Nanobody Recognition of a PqqD Family Protein: Swaps at a Greasy Strand Surface with an Acidic Rim

The target is a PqqD family protein from Bacillota, and the binder is a nanobody of 115 residues. The site poses a mixed chemical problem. Its strands present oily side chains, while acidic residues lie close by, so a binder has to bury greasy surface without leaving charges badly matched. Both the structures and the verdicts on binding described here came from computation, not from experiment.

Target sequence: MYKLNEEKMFYDIADGQAIVINFVTGMYYGASALGSMVLDALMQGKAPKQIVDLIKNNEGCVVDIDQRVERFIAALTEKEIFISDDQPYSQESMGDFVVVDGDYSLELNEFAEVQDLLLADPVHDVEADMGWPRLKEED

Starting binder sequence: EVQLVESGGGLVQTGDSLRLSCAASGSVFNIKLMAWFRQAPGKQRELVARVDSNGRTRYADFAKVRFTISRDTAKQTVYLQMSSLRPEDTAVYYCAVIARGQLYWGQGTQVTVSS

Predicted complex (target, then binder):
Amino acid sequence: MYKLNEEKMFYDIADGQAIVINFVTGMYYGASALGSMVLDALMQGKAPKQIVDLIKNNEGCVVDIDQRVERFIAALTEKEIFISDDQPYSQESMGDFVVVDGDYSLELNEFAEVQDLLLADPVHDVEADMGWPRLKEED
Amino acid sequence: EVQLVESGGGLVQTGDSLRLSCAASGSVFNIKLMAWFRQAPGKQRELVARVDSNGRTRYADFAKVRFTISRDTAKQTVYLQMSSLRPEDTAVYYCAVIARGQLYWGQGTQVTVSS
């Protein structure tokens, strides 16, 4: 399975969005709402196939979701965010993946400033009103 | 915004001990991580030690035996106790903090270890 490269990376949720920070380079990484859920599931040790199957429970799921998940994991590995671990995948059940607004994007985005990450893929207005934390003007 | 002020650096001899301090001020709520990094001339910045909000610590291999990170949550201050210092430990030591999804750096404090 994959695990966070804790020597170089920190993972956190800020204003409802998953953020990865590379301490060595100072770069920030973000993804879509779906990408944040996939990243969190991978951090819990879930198998990629299990994640794909859960996403497929959404009506109208894109036909290439398995390839998108594979490319997302490859990007995380290429950036050294995840490293390989010989541990078996977790067998624990997880909740459903709900895809918001039909957005199946799973691209990993890199930013020099956290502000650029938040502006490029903010928690959208509808999501914030429906229970996701909105971006704060404080800071 | 978080401001970080490092102190405790200086010139010492091989075998000496030194305690670095880093005080965080400003918008200091929700600090998730406090850490020390160092950078020697011509080298990349490297992790020395980190401590999260649950008190879990992690050390670089070179630091595991000789250095100890600790935090005082009431003062929002992180410390690095360095023992048995060697010339190879000569570097600028930086404090780093993650709060509310943002990474903040201090200005650095010079540690110089003479033979």

Binder residues are numbered sequentially along the chain shown. On the target, F10, I21 and F23 formed the oily patch, with E6, E7, D12 and E138 supplying negative charge. In the starting model, the binder's L33, I98 and L103 covered the patch, K32 paired with D12, and R56 and R58 both paired with E6. R50 reached the target's backbone. Each candidate below carried one swap and was compared with the current lead, which at first was the starting design.

1. The first candidate carried L103F, in the third binding loop (CDR3). The swap was predicted to weaken binding greatly. L103 had packed against the target's I21 and F23, and its backbone had hydrogen-bonded to Y28. With F103 the model found no placement it could trust, so no new contacts can be described. Phenylalanine is also oily, so bulk rather than polarity may have been the difficulty. The starting design remained the lead.

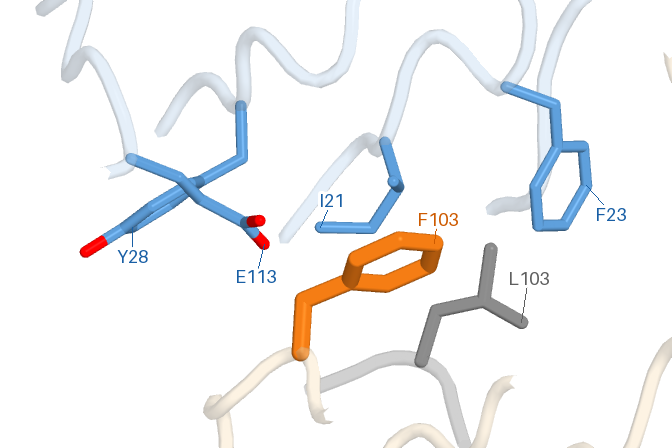
Close-up of L103F with target residues I21, F23, Y28 and E113; the old side chain is gray, the new one orange and the target's residues blue. In every panel, a dashed line is a polar contact in that particular model; a bond that most other predictions lack is treated as absent in the text.

2. Next came I98R, also in CDR3. The modelled interaction got much weaker. I98 had sat among F10, I21 and F23, the heart of the target's oily patch. The arginine version gave no dependable pose. A likely reason is that a charged side chain is costly to bury against oily neighbors. The lead did not change.

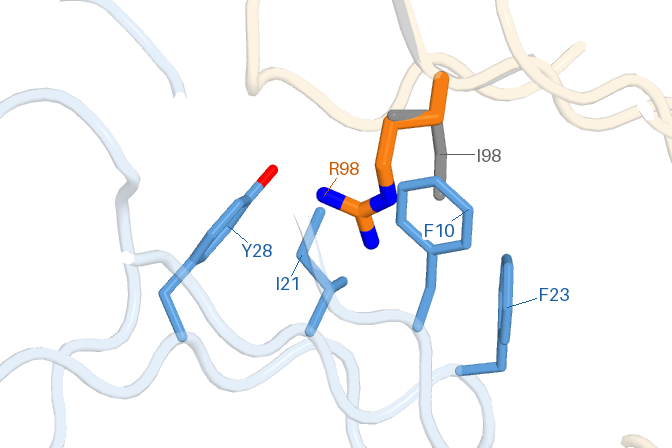
Close-up of I98R, the variant laid onto the earlier design's pose, with target residues F10, I21, F23 and Y28.

3. K32E reversed a charge in the first binding loop (CDR1). Binding was predicted to weaken. In the lead, K32 packed on the target's F10 and D12 and formed a salt bridge with D12. Once glutamate replaced it, the predicted complex was no longer reliable. The swap removed a positive partner and put a negative charge in its place, which would be expected to repel D12. The starting design was kept.

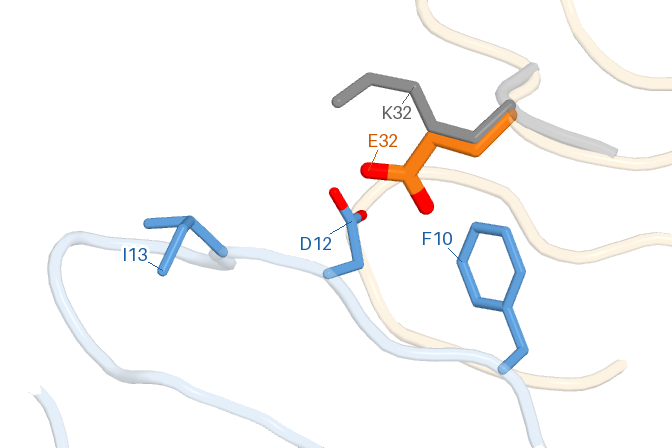
Close-up of K32E, the variant laid onto the earlier design's pose, with target residues F10, D12 and I13.

4. I98K returned to the CDR3 position that faces F10, I21 and F23. The modelled interaction again became much weaker. Isoleucine's three oily contacts had no trustworthy replacement, because the lysine variant's placement was uncertain. As with arginine, the probable problem was a positive charge brought to a greasy surface. The lead stood.

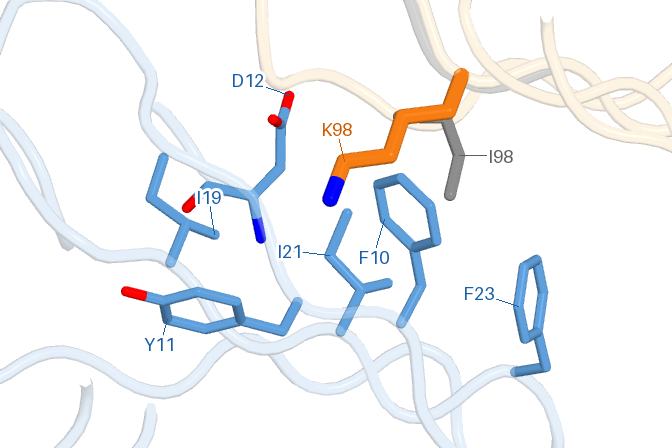
Close-up of I98K, the variant laid onto the earlier design's pose, with target residues F10, Y11, D12, I19, I21 and F23.

5. Q102V exchanged a polar CDR3 side chain for an oily one. Predicted binding was essentially unchanged. Q102 had packed on the target's V114; after the binder shifted, V102 packed on G131 instead. One modest contact seems to have been traded for another, which would fit the level result. The swap was not carried forward.

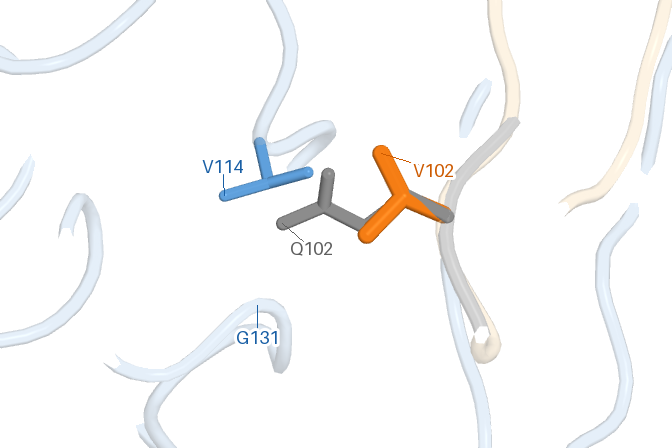
Close-up of Q102V, the old binder laid onto the new pose, with target residues V114 and G131.

6. R58V replaced a charged residue in the second binding loop (CDR2). The swap was predicted to strengthen binding. R58 had packed on the target's E6 and formed a salt bridge with it; V58 kept the packing but gave up the charge pairing. The pose moved, bringing the binder's L47 onto E7, though D61 also came near E7, an unfavorable pairing of like charges. Because R56 already paired with E6 in the starting model, a second arginine there may have been redundant. The candidate with V58 became the current lead.

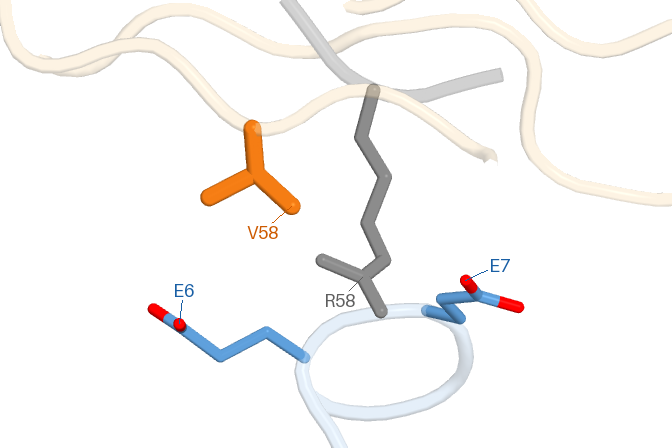
Close-up of R58V with target residues E6 and E7.

7. L103M was tried on the lead carrying V58. The modelled interaction got weaker. Before the swap, L103 packed on both I21 and F23 of the target. In a shifted pose, M103 kept F23 and made a backbone hydrogen bond to Y28, but lost I21. That bond apparently did not make up for the lost oily contact. Leucine stayed in the lead.

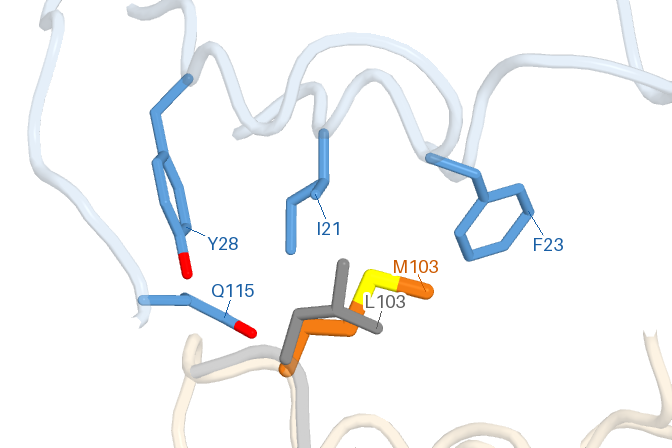
Close-up of L103M, the old binder laid onto the new pose, with target residues I21, F23, Y28 and Q115.

8. G101Y gave a side chain to a CDR3 position that had none. Binding was predicted to strengthen greatly. G101 had offered only a hydrogen bond between its backbone and that of the target's G131. In the new pose, Y101 packed on F10, D12, A14 and I19 and hydrogen-bonded to D12. Tyrosine combines an oily ring with a polar hydroxyl, a plausible match for a surface where greasy residues adjoin an acid. The lead now carried both V58 and Y101.

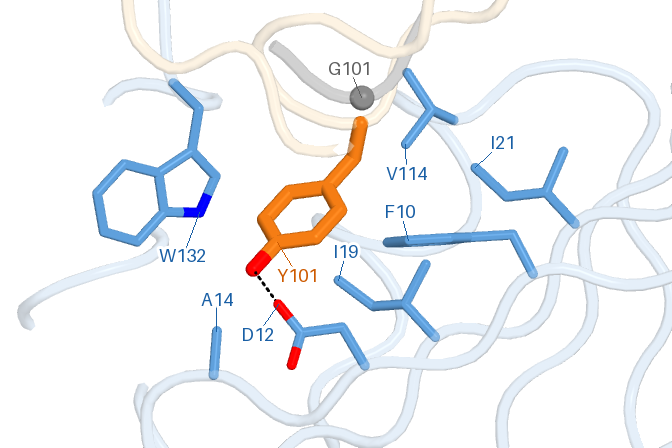
Close-up of G101Y with target residues F10, D12, A14, I19, I21, V114 and W132.

9. Y101L tested that same position with a smaller, purely oily side chain. The swap was predicted to weaken binding. Y101's packing on F10, D12, A14 and I19 shrank to I19 alone, and its hydrogen bond to D12 disappeared. L101 did gain a backbone hydrogen bond to Y28 as the pose shifted. The likeliest loss was tyrosine's pairing of broad contact with polarity. Y101 was retained.

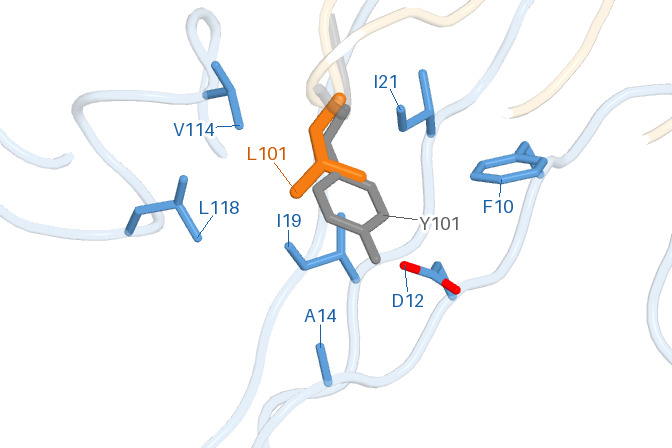
Close-up of Y101L with target residues F10, D12, A14, I19, I21, V114 and L118.

10. L103Y put a large aromatic residue at CDR3 position 103. The modelled interaction weakened. L103 had packed on the target's I21 and F23, with a backbone hydrogen bond to Y28. After a shift in pose, Y103 rested on G26 and Y28, leaving the oily pair and losing the bond. Its size may have kept it from occupying leucine's place. The lead was unaltered.

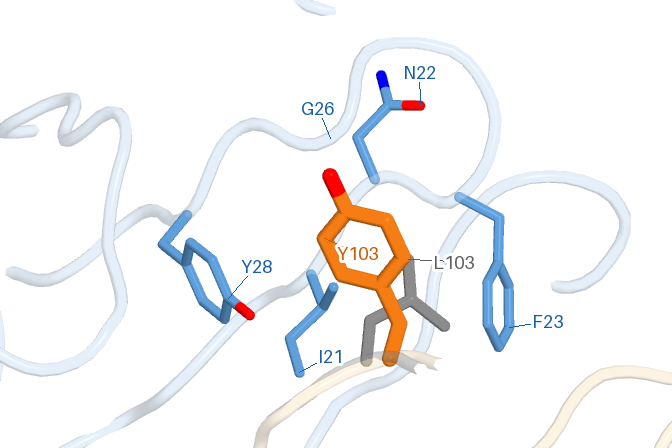
Close-up of L103Y with target residues I21, N22, F23, G26 and Y28.

11. L103T made the same position smaller and more polar. Weaker binding was predicted. Leucine's packing on I21 and F23 and its backbone bond to Y28 gave way to only slight contact with I21 and Y28. The binder moved, and Y101 lost its packing on A14. Threonine probably offered too little oily surface to hold this patch. L103 remained in the lead.

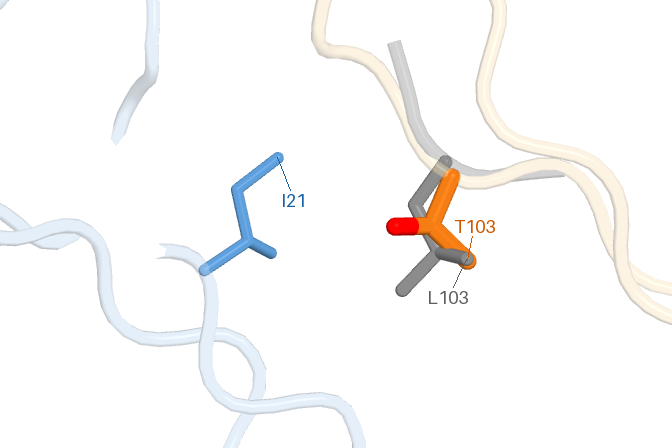
Close-up of L103T, the old binder laid onto the new pose, with target residue I21.

12. F29M altered CDR1. Predicted binding held about level. F29 had packed on the target's E138, whereas M29 made no lasting contact with the target, and the pose shifted. The contact with E138 therefore seems to have contributed little. The lead kept F29.

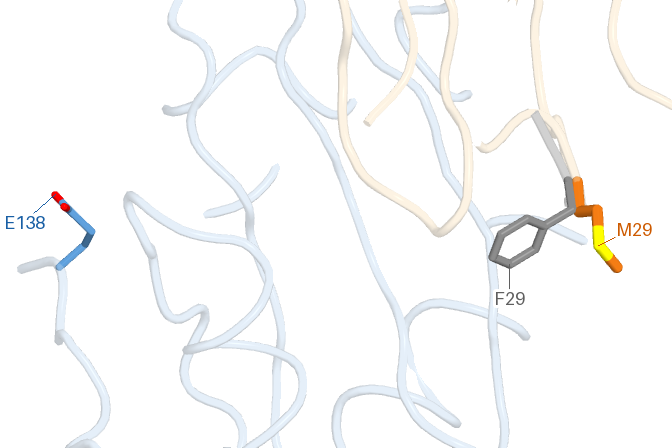
Close-up of F29M with target residue E138.

13. Y59S trimmed a large CDR2 side chain to a small one. The modelled strength of binding was much the same. Y59 had only grazed the target's E7, and S59 did not touch the target steadily. With so little contact to lose, a neutral result is unsurprising, even though the pose moved. The swap was not adopted.

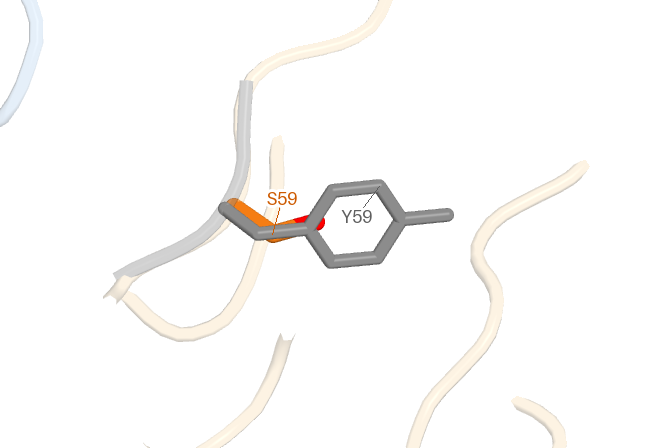
Close-up of Y59S, in which no target residue is close enough to be drawn.

14. V58H brought a polar ring to the CDR2 position beside E6. Binding was predicted to stay about the same. V58 had packed on E6; H58 did so too and added a hydrogen bond to it. The close approach of D61 to E7, both negatively charged, also disappeared. Neither apparent improvement registered, perhaps because E6 was already well served by R56. V58 stayed.

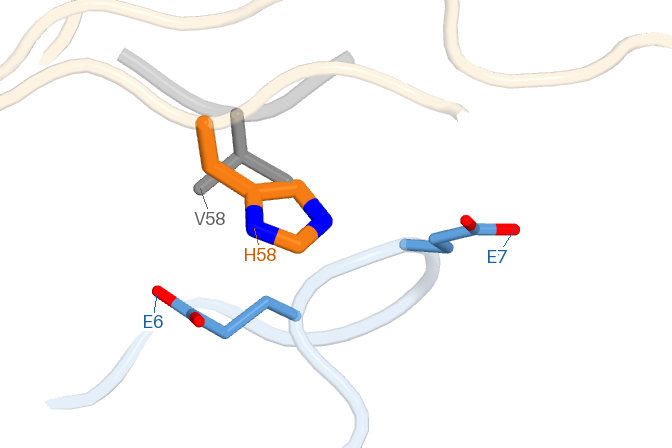
Close-up of V58H with target residues E6 and E7.

15. R50G removed a long, charged side chain from CDR2. The swap was predicted to weaken binding greatly. R50's side chain had hydrogen-bonded to the target's backbone at E6 and M9. Glycine has no side chain with which to make those bonds, and the model could not place the variant dependably. The lead kept its arginine.

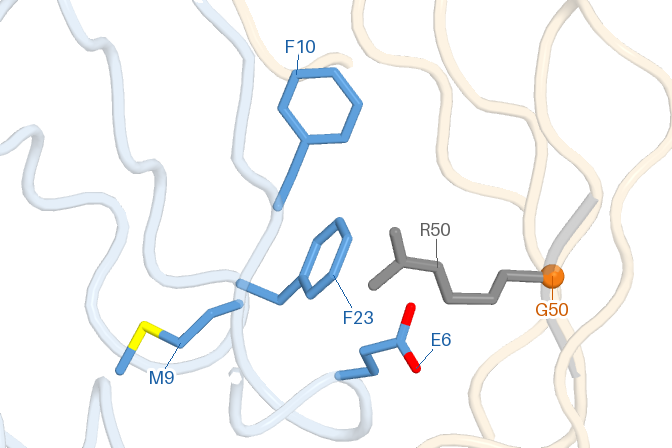
Close-up of R50G, the variant laid onto the earlier design's pose, with target residues E6, M9, F10 and F23.

16. F29Y added a hydroxyl to the CDR1 aromatic ring. No real change in binding was predicted. F29's packing on E138 was lost without a steady replacement, while D61 no longer sat close to E7. As with methionine, losing the E138 contact appeared to matter little. The lead was left as it stood.

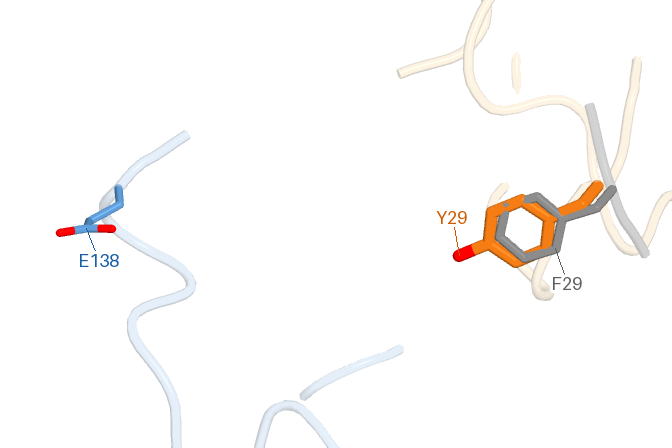
Close-up of F29Y with target residue E138.

The best design overall was therefore the one carrying R58V and G101Y, predicted to bind far more strongly than the starting design. In its model, R100 of the binder also formed a salt bridge with the target's E138.

Final binder sequence: EVQLVESGGGLVQTGDSLRLSCAASGSVFNIKLMAWFRQAPGKQRELVARVDSNGRTVYADFAKVRFTISRDTAKQTVYLQMSSLRPEDTAVYYCAVIARYQLYWGQGTQVTVSS

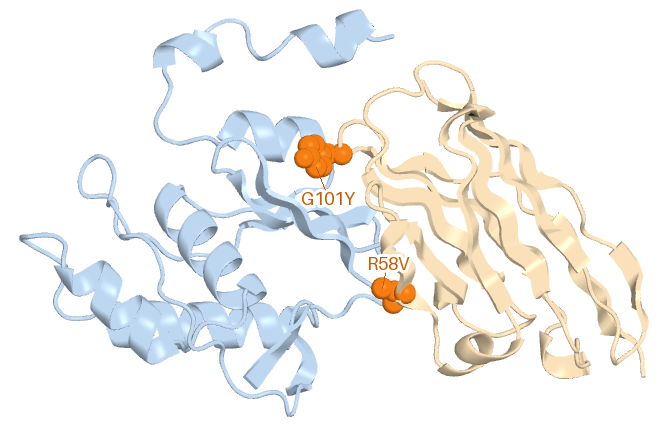
The whole final complex, with the target pale blue, the binder pale orange and the side chains that differ from the start shown as orange spheres.

What this target wants from a binder, as far as the predictions go, is an oily center with selected polar anchors. Position 103 favored leucine against I21 and F23: phenylalanine, tyrosine, methionine and threonine all did worse. Position 98 favored isoleucine over either positive charge, though no other oily residue was tried there. At position 101, tyrosine was preferred to both glycine and leucine, consistent with a need for broad packing near F10 and I19 together with a hydrogen bond to D12.

Around that center, the predictions favored keeping K32 opposite D12 and R50 at the backbone of E6 and M9, although each was tested with only one replacement. At position 58, valine outranked arginine and histidine matched valine, so an added polar link to E6 brought no predicted benefit. R56 and R100 formed salt bridges in the final model but were never varied, so their importance remains open. Positions 29 and 59 tolerated the swaps tried, as did 102 in the starting design. The clearest things to avoid were charge against the oily patch, a negative residue facing D12, and the loss of R50's side chain.